The target is a response regulator receiver domain protein from unclassified Syntrophus.

Target sequence: MLKILLVRRDADSLSSLSSALGGYKEVELETASSGEEALTLLSGRTADLVVADENLGDMTGIELSRRLVNVNPMINCAVVSSLSPEEFHEATEGLGIMSQLPEHSTAHDAEIVISTLKCIKGILD

Starting nanobody, numbered sequentially along the chain: QVQLQESGGGLVQAGGSLRLSCAASGNSITSYRMGWYRQAPGKEREFVAGINDDVTSYADSVKGRFTISRDNAKNTVYLQMNSLKPEDTAVYYCAAKDKTPPLHYWGQGTQVTVSS

Folding the sequences together gives this model.
């Protein structure tokens, strides 16, 4: 079971990605509506992956990923960002982000996220 | 490539203590985020404790009882487990997370059994 926490400000945000991720039977998908809610949830439970929208209202997805290092440094993050690959790399240097996701993430992006996470978890098995 | 070997597991009475060790070879532990996970029979592997530089993190179920630490000179990470409970019974795994790519490297695990 892959435990994924999707963090988005509004229920309509990332709806295509959310629907696609929820369609995988091996995925346990939970949601949070802010960065602070996500941090609170993850202080008491584990996740294999946090998928964070670009703007969460209270913070950016990148800032959430930075804060997560202090909560559980082993959690993987995928972050929605409109930055160029070079700008994203610089903004997230040292954070070990699993992937940058496009603003209008699709079922294809969900497939890539899941296959990457399975690869990481398959080393475990 | 880092290789991890756990040791220090065993049978202990409830209320007792154990110290687990994770000896790393092939690369320095300072290049990784290090952590401990555990897996009880029939359950999924769960996070126990992590360390990144000087910052430590703990699952709520072990806070105040377990302490993660490291000795860079010995290239070893420790988990000091105090006030052990039967629900702490599990195989404990050491993990190293590379930052780019975010690959996880795992030890083979060490069994901890806490009797009531």

Every structure and every effect on binding described here is a computed prediction, not a measurement.

In the nanobody's CDR3, Ala95 grazes target Met74 and Leu103 grazes target Ile123. How would Ala95Val + Leu103Val change the interaction with the target?

Result: It is predicted to strengthen it, and this mutant becomes the parent sequence. Val95 rests against target Met74, while Val103 lightly touches target Ile120. Fuller hydrophobic contact with the methionine may explain the gain, though neither substitution is tested alone.

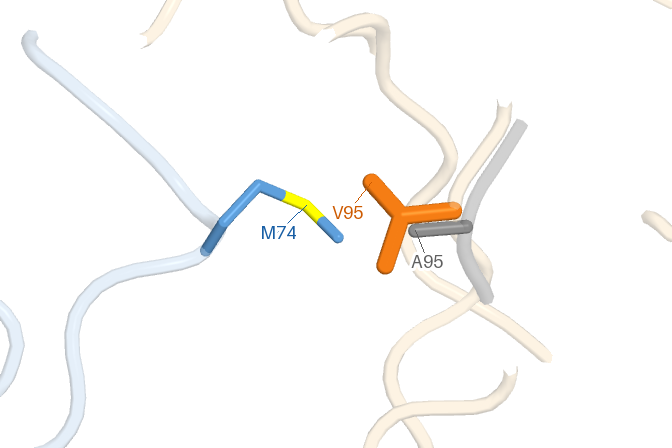
Ala95Val beside target Met74, with the old side chain gray, the new one orange and the target's residues blue. Each close-up shows one of several predicted models, with close polar atoms joined by dashes; only those that persist from model to model count as bonds in the text.

Also in CDR3, Lys97 lies against target Met74 and Lys99 skims target Gly94 and Gly96. Does Lys97Phe + Lys99Pro weaken or strengthen binding?

Result: Neither; predicted binding is about steady, and the parent sequence stays. Phe97 keeps the Met74 contact and Pro99 skims Gly96. A ring can apparently stand in for lysine's hydrocarbon stem here.

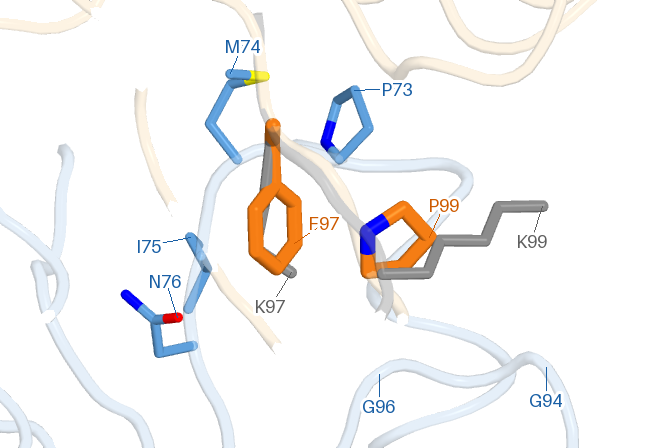
Lys97Phe + Lys99Pro with target Met74, Asn76, Gly94 and Gly96.

CDR1's Arg33 contacts target Val69 and Pro73 and hydrogen-bonds to the target backbone at Pro73 and Leu95. CDR2's Ser57 bonds to it at Asn70, while the binder's Gly35 and Ala59 brush target Met74 and Ser43, respectively. Judge the Arg33Leu + Gly35Gln + Ser57Lys + Ala59Thr mutant: does binding drop?

Result: Yes, predicted binding drops sharply, and no reliable complex emerges. Leucine cannot make arginine's side-chain hydrogen bonds, one possible cause among several.

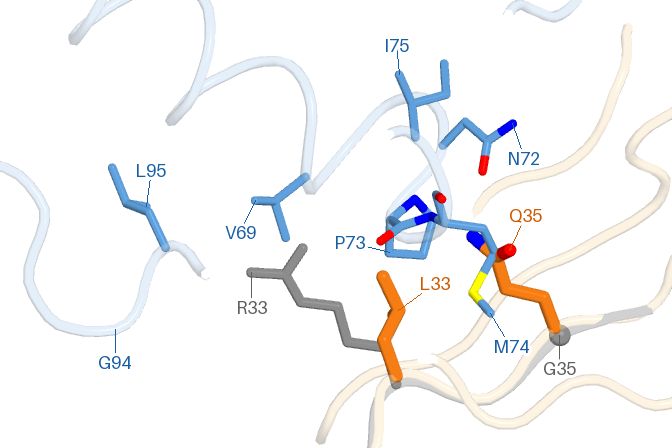
Arg33Leu + Gly35Gln laid onto the parent's pose, near target Val69, Pro73, Met74 and Leu95.

Besides Arg33 with its backbone bonds, the binder has Gly35, Gly50 (CDR2) and Val103 just reaching target Met74, Pro73 and Ile120, respectively. How would Arg33Leu + Gly35Ser + Gly50Arg + Val103Lys change the interaction?

Result: It is expected to weaken it greatly. The nanobody's placement is uncertain, so crowding at the former glycines and loss of the Arg33 bonds are only plausible explanations.

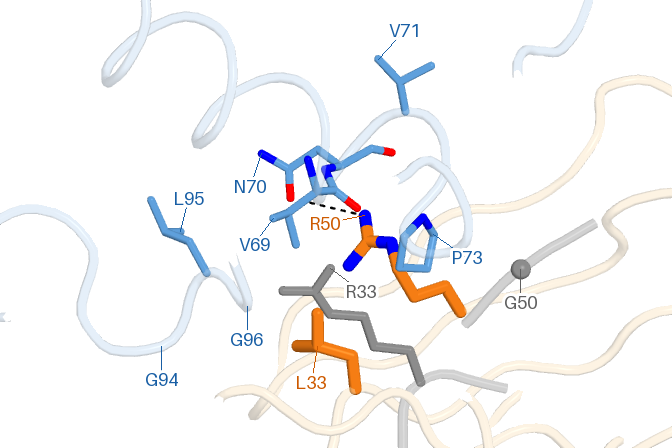
Arg33Leu + Gly50Arg with target Val69, Asn70, Pro73 and Leu95.

The binder's Val95 and Lys97 both meet target Met74, Pro102 in CDR3 meets target Met98, and Arg33 holds the target backbone. Does Arg33His + Val95Asn + Lys97Arg + Pro102Lys weaken or strengthen binding?

Result: It weakens modelled binding severely, leaving no trustworthy geometry. Polar asparagine and charged lysine may suit the methionines poorly, and histidine lacks arginine's reach.

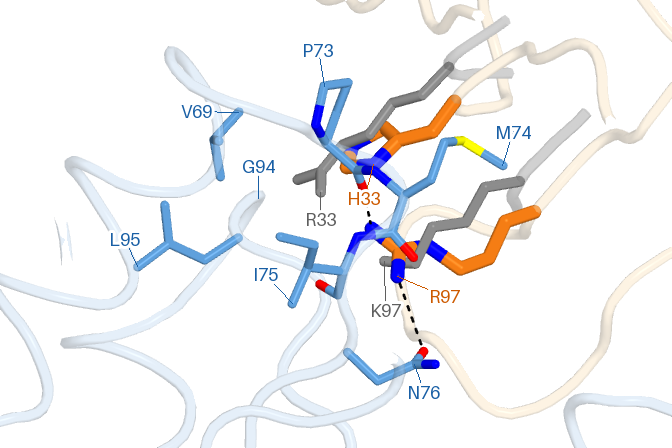
Arg33His + Lys97Arg with target Pro73, Met74, Asn76 and Leu95.

The binder's Gly35 and Val95 sit by target Met74, while Arg33 and Ser57 bond to the backbone nearby. Does binding drop with Arg33His + Gly35Tyr + Ser57Lys + Val95Lys?

Result: Yes, it drops steeply in the prediction, and the new contacts cannot be established. A bulky ring and a charge beside Met74 could be hard to accommodate, especially with both hydrogen-bonding residues replaced.

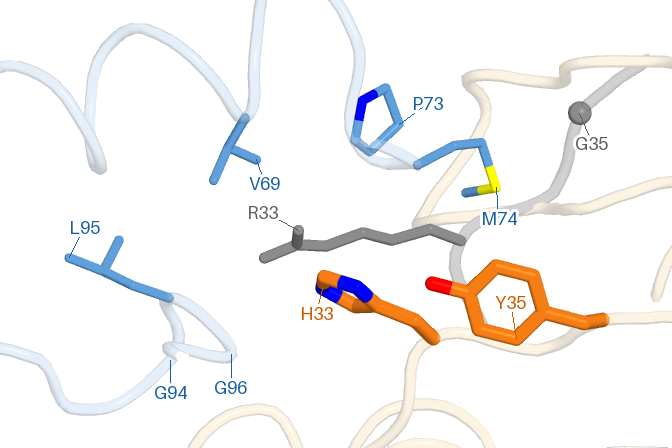
Arg33His + Gly35Tyr with target Val69, Pro73, Met74 and Leu95.

In the parent sequence, CDR3's His104 touches target Met74 and hydrogen-bonds to its backbone. How would His104Glu change the interaction?

Result: It is predicted to strengthen it, making this mutant the new parent sequence. Glu104 lies against target Ile120 and Lys121, with a backbone-to-backbone hydrogen bond to the first and a salt bridge to the second. Pairing opposite charges on this helix is the likely benefit. Elsewhere, framework Glu44 gains contact with target Lys3, and framework Asp60 hydrogen-bonds to target Ser43.

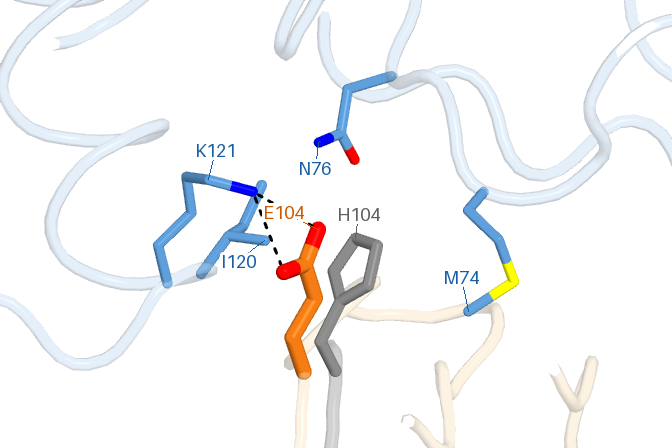
His104Glu with target Met74, Asn76, Ile120 and Lys121.

CDR2's Asn52 grazes target Val69 and Pro73, near the bonds from binder Arg33. In CDR3, Val95 meets target Met74 and Val103 brushes target Ile120. Does Arg33Thr + Asn52Glu + Val95Tyr + Val103Arg weaken or strengthen binding?

Result: It weakens computed binding greatly. Thr33 contacts target Pro73 and Met74, Tyr95 bonds to the Met74 backbone, and Glu52 and Arg103 make only glancing contact. The Arg33 hydrogen bonds disappear, as do framework bonds to target Ser43 and Thr46, probably outweighing the additions.

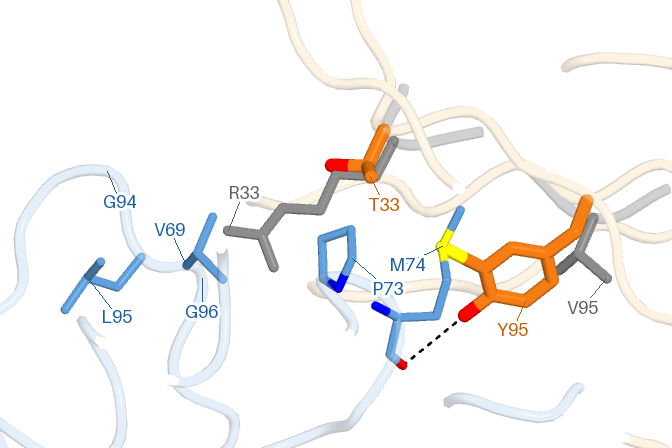
Arg33Thr + Val95Tyr with target Pro73, Met74 and Leu95.

Binder Ser57 bonds to the backbone of target Asn70 and touches target Val71, while Pro102 rests on target Met98 and Ile120. Judge Ser57Tyr + Pro102Lys: does binding drop?

Result: Yes, predicted binding drops a long way. Tyr57 spreads over target Val69, Asn70, Val71 and Pro73 but lacks the hydrogen bond, and Lys102 only skims Ile120. The broader contact seemingly cannot repay the loss of that bond and the proline's nonpolar fit.

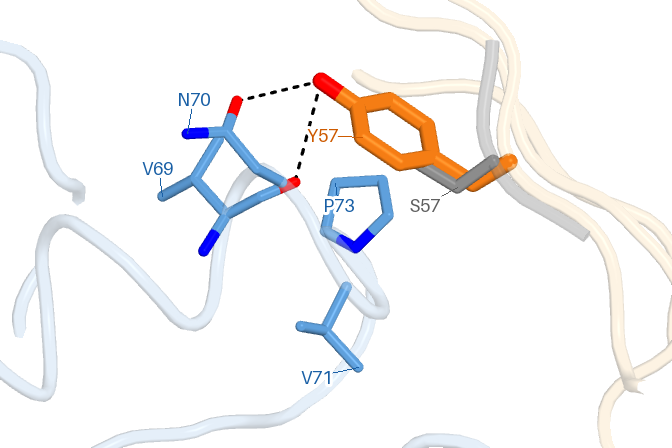
Ser57Tyr with target Val69, Asn70, Val71 and Pro73.

CDR1's Met34 hardly reaches target Met74. How would Met34Val change the interaction?

Result: It likely wouldn't change it, according to the prediction, and the parent sequence is kept. Val34 is just as marginal, suggesting a minor interface role. A few framework contacts go, including Arg45's salt bridge to target Asp48, without evident net cost.

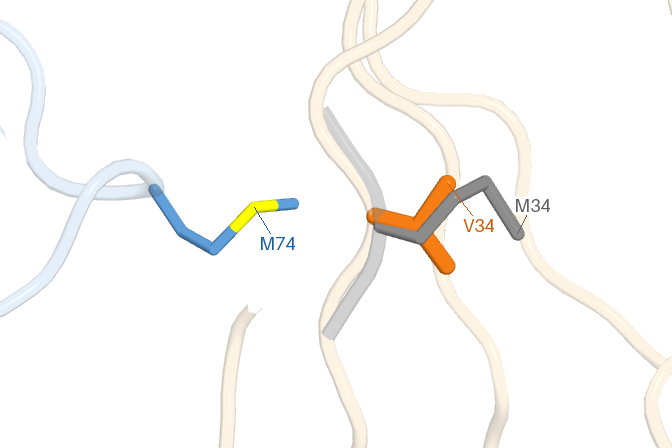
Met34Val beside target Met74.

The binder's Arg33 and Ser57 bond to the target backbone, whereas Lys99 and Val103 merely brush target Gly96 and Ile120. Does Arg33Gly + Ser57Val + Lys99Tyr + Val103Ala weaken or strengthen binding?

Result: It weakens predicted binding. Gly33 and Ala103 make little contact, and Val57 leans on target Val71 and Asn72 without a hydrogen bond. Tyr99 bonds to the backbone of target Pro73, perhaps partly replacing the arginine.

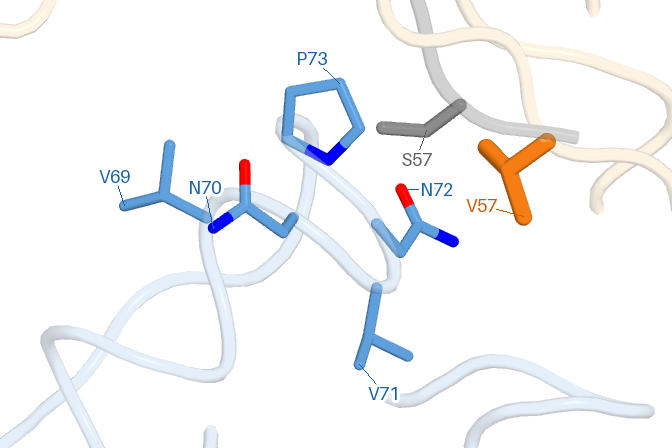
Ser57Val with target Asn70, Val71 and Asn72.

Binder Arg33 holds target Pro73 and Leu95, and Pro102 meets target Met98 and Ile120. The binder's Gly35 and Ala59 graze target Met74 and Ser43. Does binding drop with Arg33Pro + Gly35Trp + Ala59Thr + Pro102Ser?

Result: Yes, modelled binding drops heavily, with no dependable arrangement of the two proteins. Proline cannot donate hydrogen bonds, and tryptophan may not fit where glycine does.

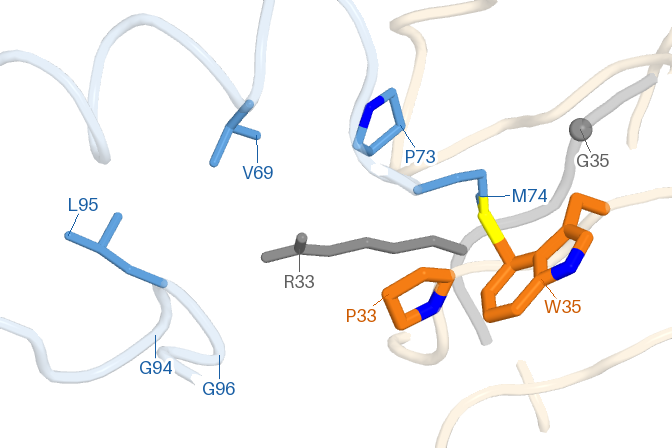
Arg33Pro + Gly35Trp with target Pro73, Met74 and Leu95.

CDR2's Gly50 makes faint contact with target Pro73. How would Gly50Thr change the interaction?

Result: It is expected to weaken it. Thr50 presses against target Pro73 and Met74, but the framework loses Glu44's contact with target Lys3, Arg45's salt bridge to target Asp48 and Phe47's backbone bond to target Thr46. The added bulk may nudge the nanobody out of position.

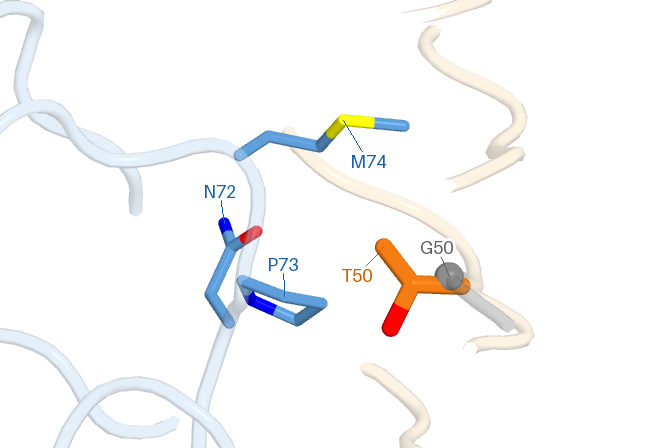
Gly50Thr with target Asn72, Pro73 and Met74.

Binder Arg33 bonds to the target backbone, and there are light touches from Met34 to target Met74, Asn52 to target Val69 and Pro73, and Lys99 to target Gly96. Does Arg33Trp + Met34Ile + Asn52Met + Lys99Tyr weaken or strengthen binding?

Result: It weakens computed binding drastically, and the binding mode is unresolved. A rigid tryptophan probably cannot reproduce arginine's hydrogen bonds, though the other substitutions may contribute.

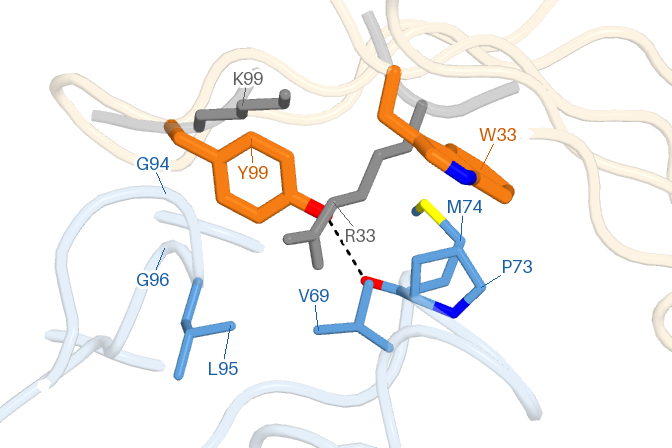
Arg33Trp + Lys99Tyr with target Pro73, Leu95 and Gly96.

CDR2's Ile51 grazes target Pro73. In CDR3, Lys99 and Val103 skim target Gly96 and Ile120, and Thr100 has no consistent contact. Judge Ile51Glu + Lys99Leu + Thr100Asp + Val103Leu: does binding drop?

Result: No, predicted binding climbs, and this mutant becomes the parent sequence. Leu103, the starting residue restored, settles against target Ile120, while Glu51 and Leu99 remain peripheral and Asp100 finds no lasting partner. Binder Arg33 gains contact with target Val69 and Glu104 bonds to target Asn76, although Asp60 lets go of target Ser43. Better hydrophobic fit may help, as may the more negative charge, but no substitution is isolated.

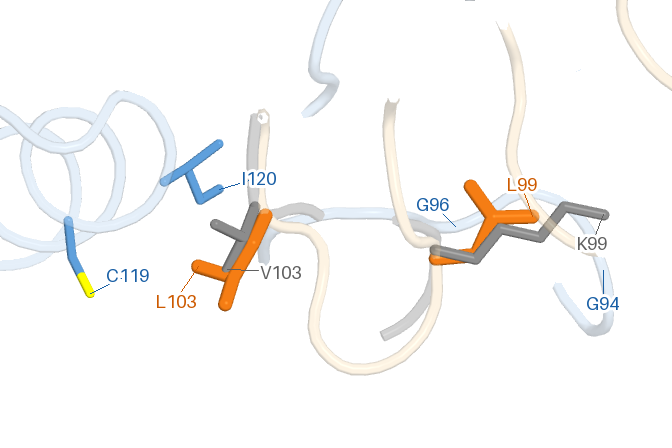
Val103Leu + Lys99Leu with target Gly94, Gly96, Cys119 and Ile120.

The best design overall carries Ile51Glu + Ala95Val + Lys99Leu + Thr100Asp + His104Glu. It is predicted to bind far better than the starting nanobody, through a confidently modelled interface.

Final sequence: QVQLQESGGGLVQAGGSLRLSCAASGNSITSYRMGWYRQAPGKEREFVAGENDDVTSYADSVKGRFTISRDNAKNTVYLQMNSLKPEDTAVYYCVAKDLDPPLEYWGQGTQVTVSS

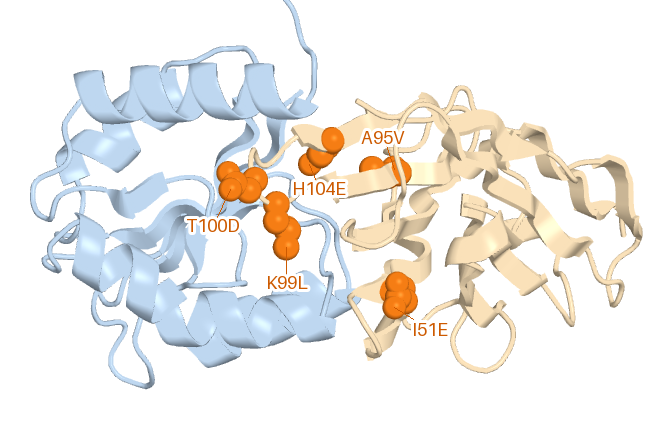
The whole final complex, with the target pale blue, the binder pale orange and the side chains that differ from the start as orange spheres.

What does this target want from a binder? The predictions favor hydrogen bonds to its exposed backbone, from binder Arg33 to target Pro73 and Leu95 and from binder Ser57 to target Asn70. They favor nonpolar surfaces around target Met74, supplied by Tyr37, Val95 and the stem of Lys97. At target Ile120 they favor the hydrophobic Pro102 and Leu103, followed by an acidic Glu104 to pair with target Lys121, the only gain traced to a single substitution.

The predictions disfavor replacing binder Arg33 or Ser57, enlarging Gly35, or putting polar residues at 95 or 102, although these changes are only seen in combination with others. Binder position 50 appears best left as glycine: even threonine, despite touching more of the target locally, lowers predicted binding.